# Reshaping a nanobody against a bacterial DUF982 domain-containing protein

The target, a bacterial DUF982 domain-containing protein: MPPKYPNIPVQLTGHDSNAFMILGLCQRAAKDAGLSQQEIDAFYQEATSGDHDHLIQTAIRWFSCE

The starting nanobody: QVQLQESGGGLVQAGGSLRLSCAASGNTLSGNDEGWYRQAPGKERELVAGIFRNGRTLYADSVKGRFTISRDNAKNTVYLQMNSLKPEDTAVYYCAVLDVTYLDDDDLYFYWGQGTQVTVSS

Predicted starting complex, target first:
């Protein structure tokens, strides 16, 4: 399945063990691409609703991650 | 700018407990994500526990059930309660805050404390 926003790239390489870095990179990329604060908040709530693997999978579901 | 000061480290016997504190000044913690990291000699710094701005927490597998992160927004302080300590927990423990308000295109801003040594003897 393609990500929710395939045109918003997020570089996860080198950061995959750092949950806070992943969240920061995703929120920054979403903000820079012009997503509403409501969408950014929805991502954040989903990403932080589970464990570390859930956070990574949420980032991959939402953005074009490498 | 945020300044972080850890305290509560020390020498403890295996099976014992310590409570680390991280007091912040300059900005409030309530709008940021905070974490505790540790680094043993010759090893990479690893995330131990995190507390998100929405109050949810996460833990490294090696500390689940033994460590508890908490935050007191009124005191602008984050805590790490460490129970059932093992020699493998020996490390310098660092408090960290991710501040997204100062992001640029290249890097994220982490604010780090100076670290507090935790030594667990067998």
């Amino acid at each position: 399945m393609p990500p929710k926003y395939p045109n918003i790239p997020v570089q996860l390489t080198g950061h995959d063990s750092n949950a806070f870095m992943i969240l920061g990179l995703c929120q920054r990329a979403a903000k820079d691409a012009g997503l509403s604060q409501q969408e950014i908040d929805a991502f954040y709530q989903e990403a932080t609703s589970g464990d570390h693997d859930h956070l990574i999978q949420t980032a991959i579901r939402w953005f074009s991650c490498e | 700018q945020v300044q972080l000061q850890e305290s509560g480290g020390g020498l403890v016997q295996a099976g014992g407990s310590l409570r680390l504190s991280c007091a912040a000044s300059g900005n409030t913690l309530s709008g940021n994500d905070e974490g505790w990291y540790r680094q043993a000699p010759g090893k990479e710094r690893e995330l131990v526990a995190g507390i998100f701005r929405n109050g949810r927490t996460l833990y490294a597998d090696s500390v689940k059930g033994r460590f508890t992160i908490s935050r007191d927004n009124a005191k602008n302080t984050v805590y790490l309660q460490m129970n059932s300590l093992k020699p493998e927990d020996t490390a310098v423990y660092y408090c960290a805050v991710l501040d997204v308000t100062y992001l640029d295109d290249d890097d994220l801003y982490f604010y780090w404390g100076q670290g507090t040594q935790v030594t667990v003897s067998s």

The site is a mostly helical face of the target, built around Phe20. The nanobody surrounds that ring with Asp33 from CDR1, framework Tyr37, Phe52 from CDR2, and Leu98 and Phe110 from CDR3. To one side, CDR2 hydrogen-bonds with the target helix carrying Tyr44, Gln45 and Thr48. To the other, CDR3 lies along target Met21, Gly24, Leu25 and Arg28.

All structures here, and all judgments of stronger, weaker or unchanged binding, come from computation rather than measurement. Numbering runs sequentially along each chain, without an antibody scheme. Every substitution is in the nanobody, and each mutant is built on and compared with the current lead, initially the starting design.

## I51L/F52Y/R53V/D105W

I51L/F52Y/R53V/D105W is predicted to be a worse binder. In the current lead, Phe52 rests against target Phe20, Leu23 and Thr48, while Arg53 hydrogen-bonds to target Gln27. A valine side chain cannot make that bond, but the mutant has no reliable placement on the target, so the cause stays open.

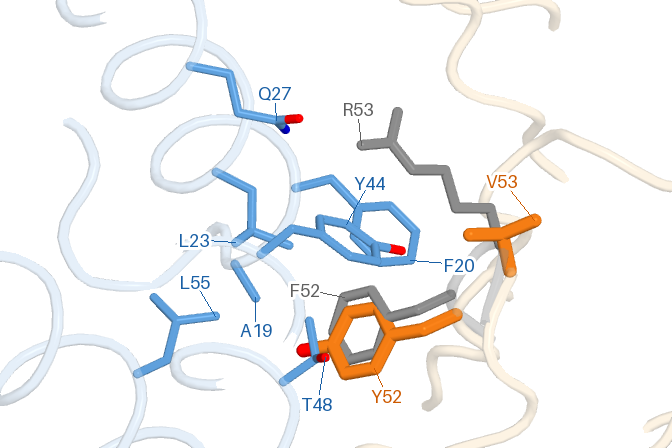
F52Y and R53V near target Phe20, Leu23, Gln27 and Tyr44, with old side chains gray, new ones orange and target residues blue. Dashes in these pictures mark polar contacts in a single prediction; the text goes by what most predictions agree on, which may be fewer bonds.

## G50E/N54S/L58W/F110Y

Checked in silico, G50E/N54S/L58W/F110Y looks like a downgrade. Asn54 normally hydrogen-bonds to target Gln45 and Thr48, and Gly50 grazes target Phe20. Serine may fall short, and glutamate may put a charge against the ring, though the modelled complex is too uncertain to confirm either idea.

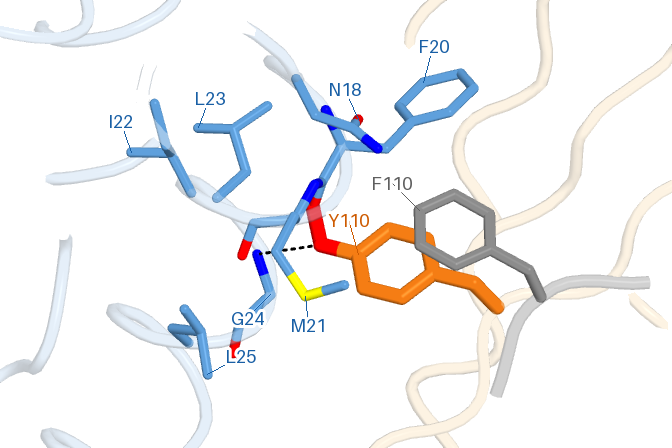
F110Y beside target Phe20 and Met21.

## D33V/L103Y/D107Q/L108Y

With D33V/L103Y/D107Q/L108Y, binding is expected to decrease relative to the current lead. Valine cannot reproduce the hydrogen bond from Asp33 to target Tyr44, and tyrosine may be too bulky where Leu108 meets target Gly24 and Leu25. Both are inferences from the old contacts, since no dependable arrangement emerges.

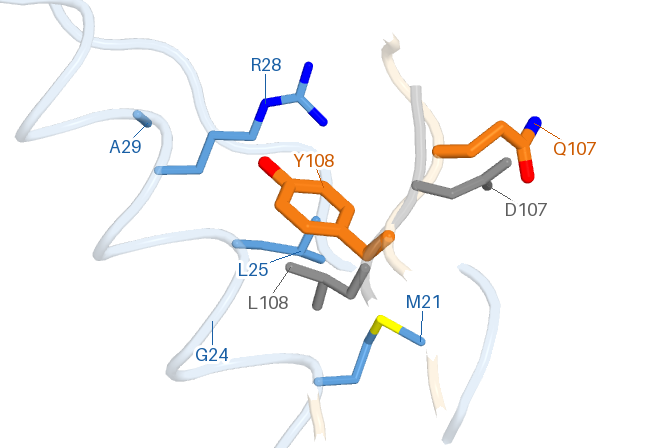
L108Y and D107Q near target Met21, Gly24, Leu25 and Arg28.

## G35I/L98F/L103R

Predicted affinity for G35I/L98F/L103R stays about the same. Ile35 and framework Leu47 settle against target Phe20, while Phe98 only brushes it and Tyr37 loses its packing there. The backbone hydrogen bond from position 103 moves from target Arg28 to Lys31. It looks like an even trade, and the starting design remains the current lead.

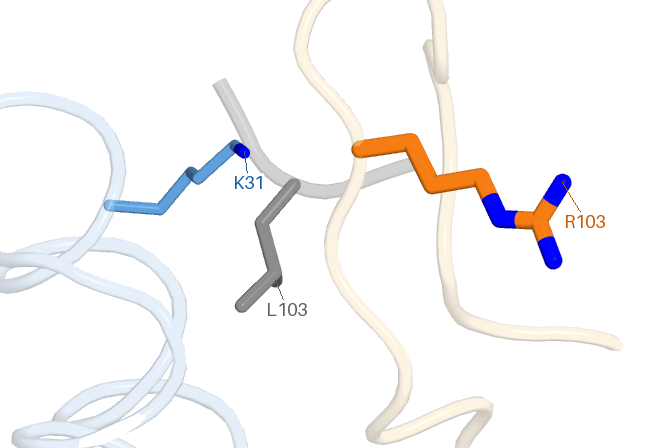
L103R beside target Lys31, with the old binder laid onto the new pose.

## F52L/R53N/L108P

In modelled binding, F52L/R53N/L108P underperforms the current lead. It removes the aromatic ring facing target Phe20, shortens the side chain that reaches target Gln27, and constrains CDR3 with proline. Any of these could explain why it cannot be placed convincingly.

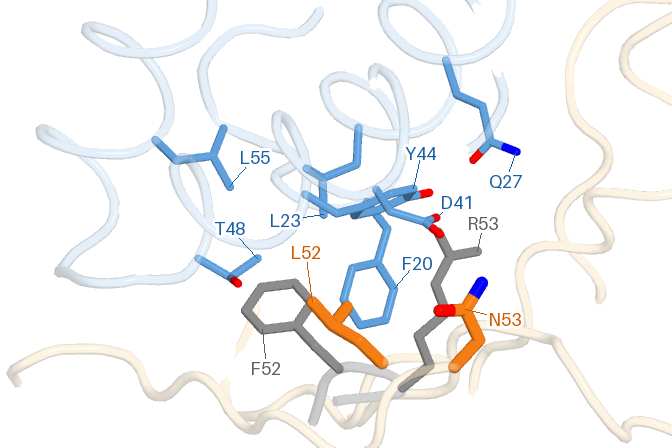
F52L and R53N near target Phe20, Leu23, Gln27 and Tyr44.

## F52N/D105E

For F52N/D105E, predicted binding is lower, and the binding geometry is again unresolved. Asp105 only skims target Arg28, and glutamate keeps its charge. The likelier cause is therefore the small polar asparagine replacing a ring beside target Phe20 and Leu23, although neither substitution is tested alone.

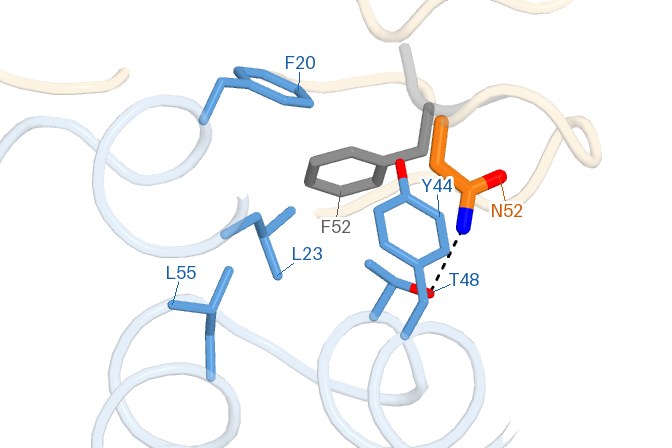
F52N among target Phe20, Leu23 and Thr48.

## G50M/D104Y/F110L

G50M/D104Y/F110L gives essentially no change in predicted binding. Met50 reaches target Ala19 and Phe20, and nanobody Ala96 also meets that ring. In exchange, Phe52 loses its contact with the ring, and Leu110 lacks the contact Phe110 has with target Met21. Tyr104 stays peripheral, and none of these substitutions is kept.

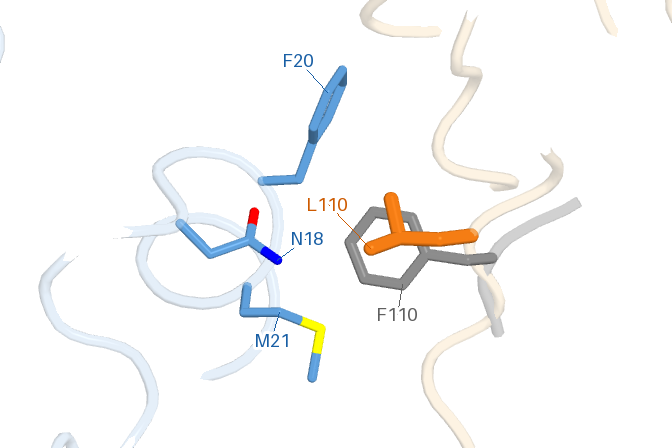
F110L beside target Asn18, Phe20 and Met21.

## I51V/D105Y/L108N

In silico, I51V/D105Y/L108N looks like a wash. Val51 remains marginal, and neither Tyr105 nor Asn108 holds a steady contact. Giving up the packing of Leu108 against target Gly24 and Leu25 apparently costs little in this combination. The current lead is unchanged.

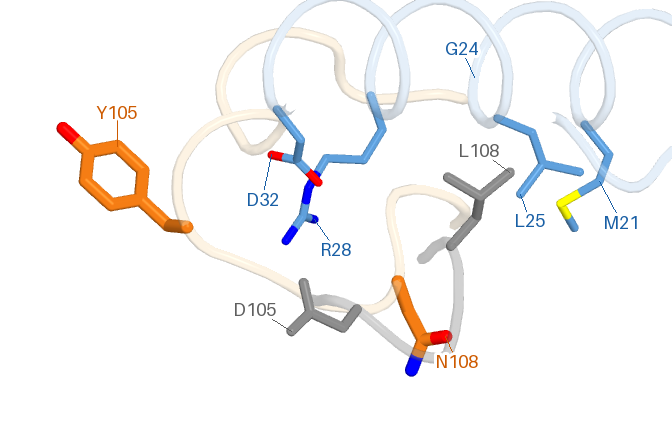
L108N and D105Y near target Gly24, Leu25 and Arg28.

## L98I/L103W

With L98I/L103W, binding is expected to increase over the current lead. Ile98 keeps the contact with target Phe20, while Trp103 lies against target Arg28, where leucine offered a backbone hydrogen bond. A broad, electron-rich indole is a plausible partner for arginine. Nanobody Leu47 and Leu58 also gain packing as Tyr37 and Asn54 lose some, so the benefit may be distributed. Both substitutions carry forward.

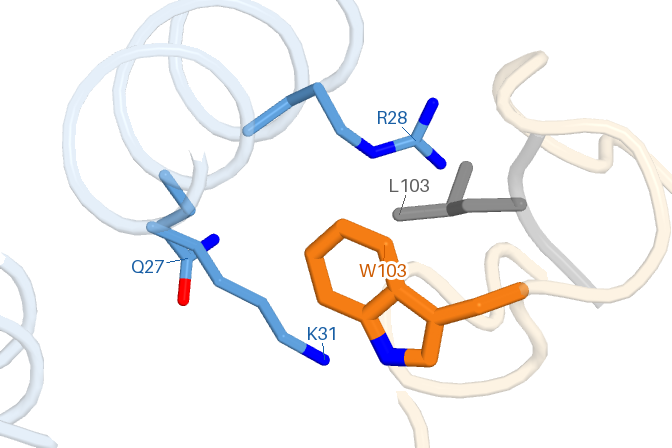
L103W near target Gln27, Arg28 and Lys31, with the old binder laid onto the new pose.

## F52Y/L58G/W103F

Predicted affinity for F52Y/L58G/W103F goes down. Tyr52 preserves the contacts of phenylalanine, and Phe103 still meets target Arg28 while adding Gly24. The clearest loss is at position 58, where glycine abandons target Ala19 and His52, though the smaller ring at 103 may also matter.

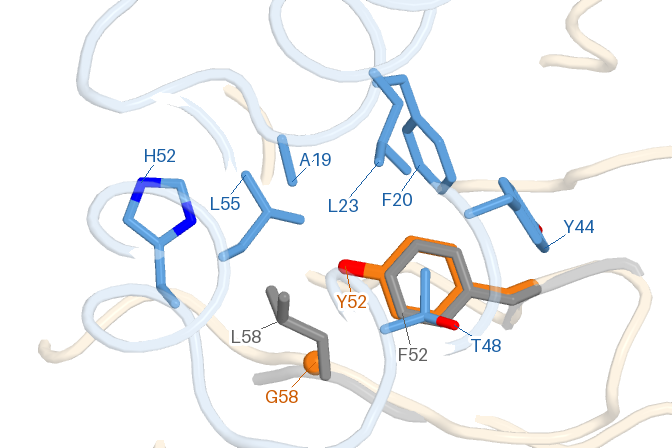
F52Y and L58G near target Ala19, Phe20, Thr48 and His52.

## E34Y/F52S/R56A/D106A

The computed binding of E34Y/F52S/R56A/D106A falls far short of the current lead. Serine cannot fill the space of Phe52, and alanine cannot replace Arg56, which hydrogen-bonds to the backbone of target Gln45 and leans on Ser49. No trustworthy complex results, but the outcome again fits a need for a ring at 52.

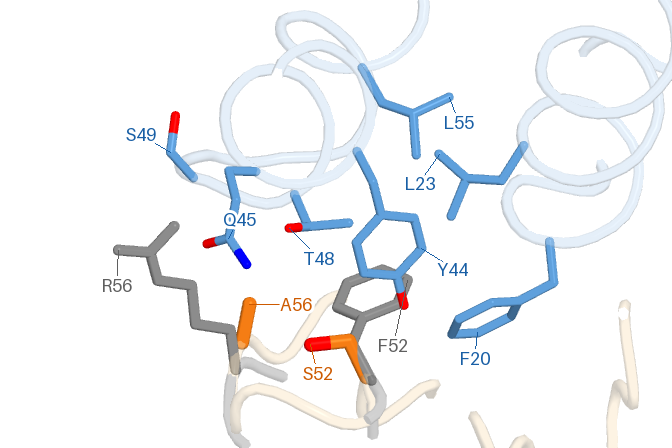
F52S and R56A near target Phe20, Gln45, Thr48 and Ser49.

## F52Y/R56N/V100Y/T101D

For F52Y/R56N/V100Y/T101D, predicted binding is much higher. Where Val100 hardly reached the target, Tyr100 lies across its Leu23, Gly24 and Gln27. A glycine in a helix leaves room for a ring to approach closely. Asp101 forms a salt bridge with target Lys31, where threonine had no lasting contact.

In CDR2, Tyr52 keeps the old packing and Asn56 hydrogen-bonds to the backbone of target Thr48. The new CDR3 contacts seem the likeliest source of the gain, but the four substitutions arrive together, and all join the current lead.

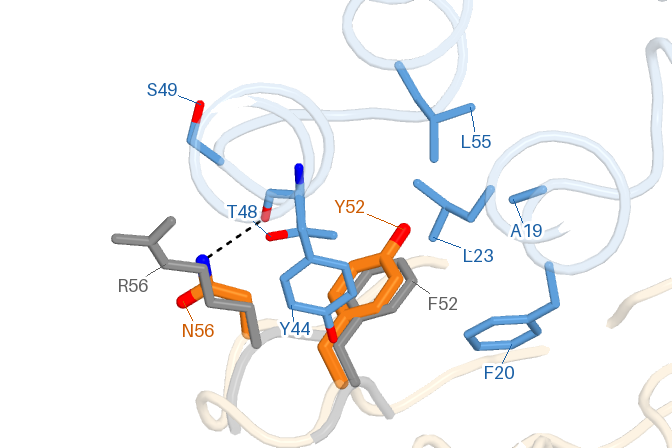
F52Y and R56N near target Phe20, Leu23, Thr48 and Ser49.

## I98L/Y109E/F110M

I98L/Y109E/F110M is predicted to be a far worse binder. Tyr109 covers target Met21 and Gly24 and hydrogen-bonds to the latter's backbone, all of which glutamate gives up. Met110 also loses target Met21, although Leu98 picks it up. The salt bridge from Asp101 and the contact of Tyr100 with target Leu23 disappear too, suggesting a wider disturbance of CDR3 that new CDR2 contacts do not offset.

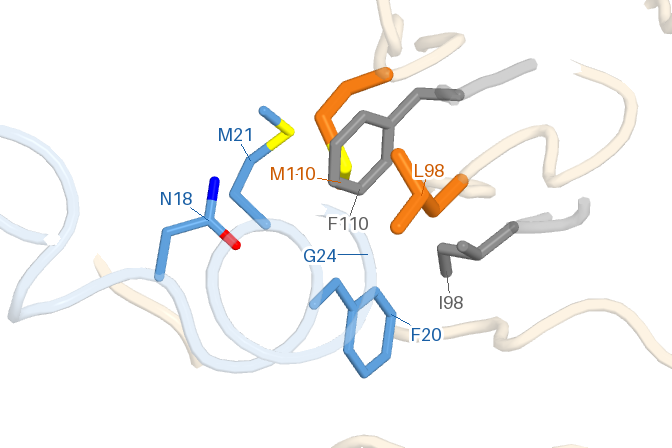
F110M and I98L beside target Phe20, Met21 and Gly24.

## R53Y/L58V/D107G

Checked computationally, R53Y/L58V/D107G looks like an upgrade. Tyr53 stays against target Tyr44, trading a backbone hydrogen bond there for a bond to Gln45. Val58 keeps target His52 but leaves Asp51, which now forms a salt bridge with framework Lys64. Gly107 makes no steady contact, yet Tyr100 extends to target Phe20 and Tyr44, perhaps because the loop settles differently. This mutant becomes the current lead.

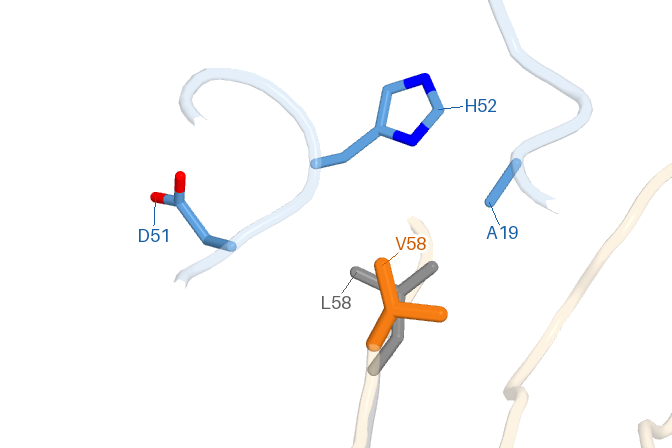
L58V beside target Ala19, Asp51 and His52.

## Y53R/N54M/N56M/Y100L

Once Y53R/N54M/N56M/Y100L is introduced, binding is expected to drop below the current lead. The methionines find packing, but CDR2 loses its hydrogen bonds to target Gln45 and Thr48. Leu100 misses target Phe20 and Gly24, and the salt bridge from nanobody Lys64 goes too. Nonpolar bulk seems a poor replacement for the amides, though their loss cannot be separated from that of the tyrosines.

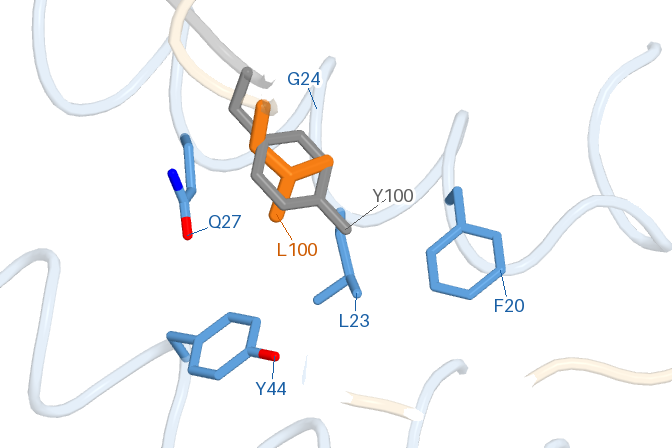
Y100L among target Phe20, Leu23, Gly24, Gln27 and Tyr44.

## G35R/Y100F/W103F

Predicted affinity for G35R/Y100F/W103F goes down sharply. Gly35 sits at the edge of target Phe20, where a long, charged arginine could crowd the hydrophobic cluster. The mutant also loses the hydroxyl of Tyr100 and shrinks the ring that spans target Gly24, Leu25 and Arg28. Without a credible bound structure, these effects cannot be told apart.

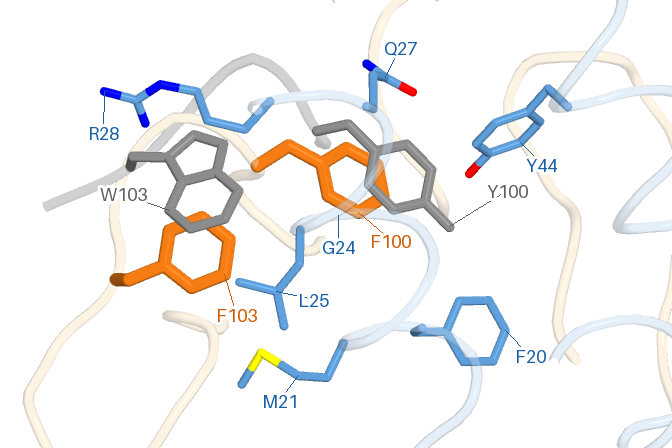
Y100F and W103F near target Phe20, Gly24, Leu25 and Arg28.

## D33N/N56H/D101P/F110D

The modelled binding of D33N/N56H/D101P/F110D trails the current lead by a wide margin. Proline removes the charge that pairs with target Lys31, and Asp110 would put a carboxylate against hydrophobic target Phe20 and Met21. The other substitutions alter the hydrogen-bond partners of target Tyr44 and Thr48. The mutant's own placement is uncertain, so these remain possible explanations.

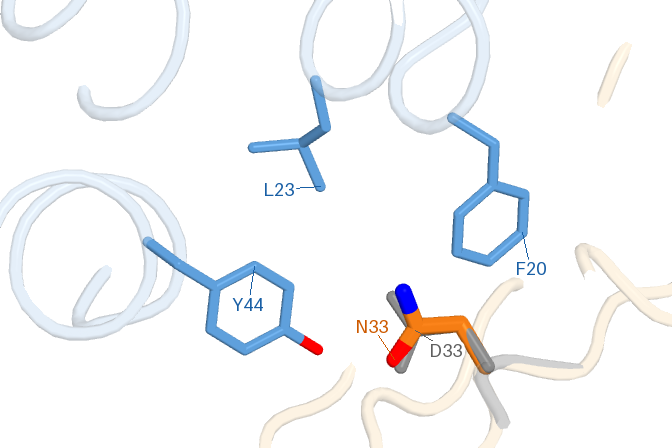
D33N near target Phe20, Leu23 and Tyr44, with the mutant laid onto the earlier design's pose.

## The final design and what this target wants

The best design overall carries F52Y/R53Y/R56N/L58V/L98I/V100Y/T101D/L103W/D107G. It is predicted to bind far better than the starting nanobody, and its interface is modelled with confidence.

Its sequence: QVQLQESGGGLVQAGGSLRLSCAASGNTLSGNDEGWYRQAPGKERELVAGIYYNGNTVYADSVKGRFTISRDNAKNTVYLQMNSLKPEDTAVYYCAVIDYDYWDDDGLYFYWGQGTQVTVSS

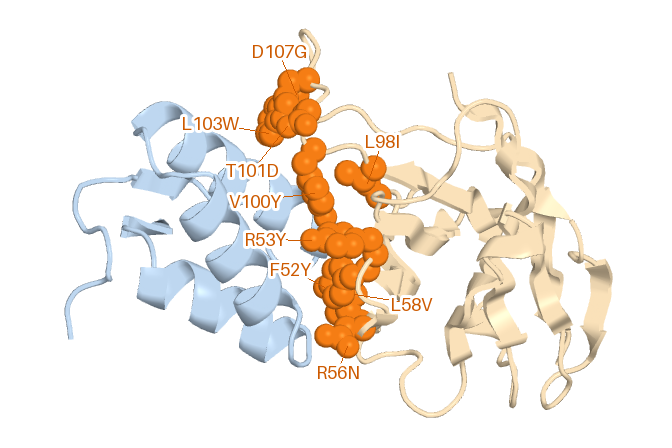
The whole final complex, with the target pale blue, the nanobody pale orange and side chains that differ from the start as orange spheres.

The predictions favor a largely aromatic and aliphatic enclosure for target Phe20, formed by nanobody Tyr37, Leu47, Tyr52, Ile98, Tyr100 and Phe110, with Asp33 at its rim bonding to target Tyr44. Phenylalanine and tyrosine make the same contacts at 52, whereas every mutant lacking a ring there fares worse.

Along the target helix from Gly24 to Lys31, they favor broad CDR3 rings, Tyr100 and Trp103, with an acidic residue at 101 facing the lysine. Nanobody Tyr109 also appears worth keeping. In CDR2, the preferred pattern is Tyr53, Asn54 and Asn56 hydrogen-bonding around target Gln45 and Thr48. A modest aliphatic side chain at 58 covers target His52, while framework Lys64 pairs with target Asp51.

The modelled results argue against new charges beside target Phe20, at nanobody positions 35, 50 or 110, and against removing the side chain at 58 or replacing the CDR2 amides with nonpolar groups. Hydrophobic exchanges around that ring can be tolerated, as can the loss of Leu108. Because every mutant combines substitutions, these preferences are better supported as a pattern than at any single position.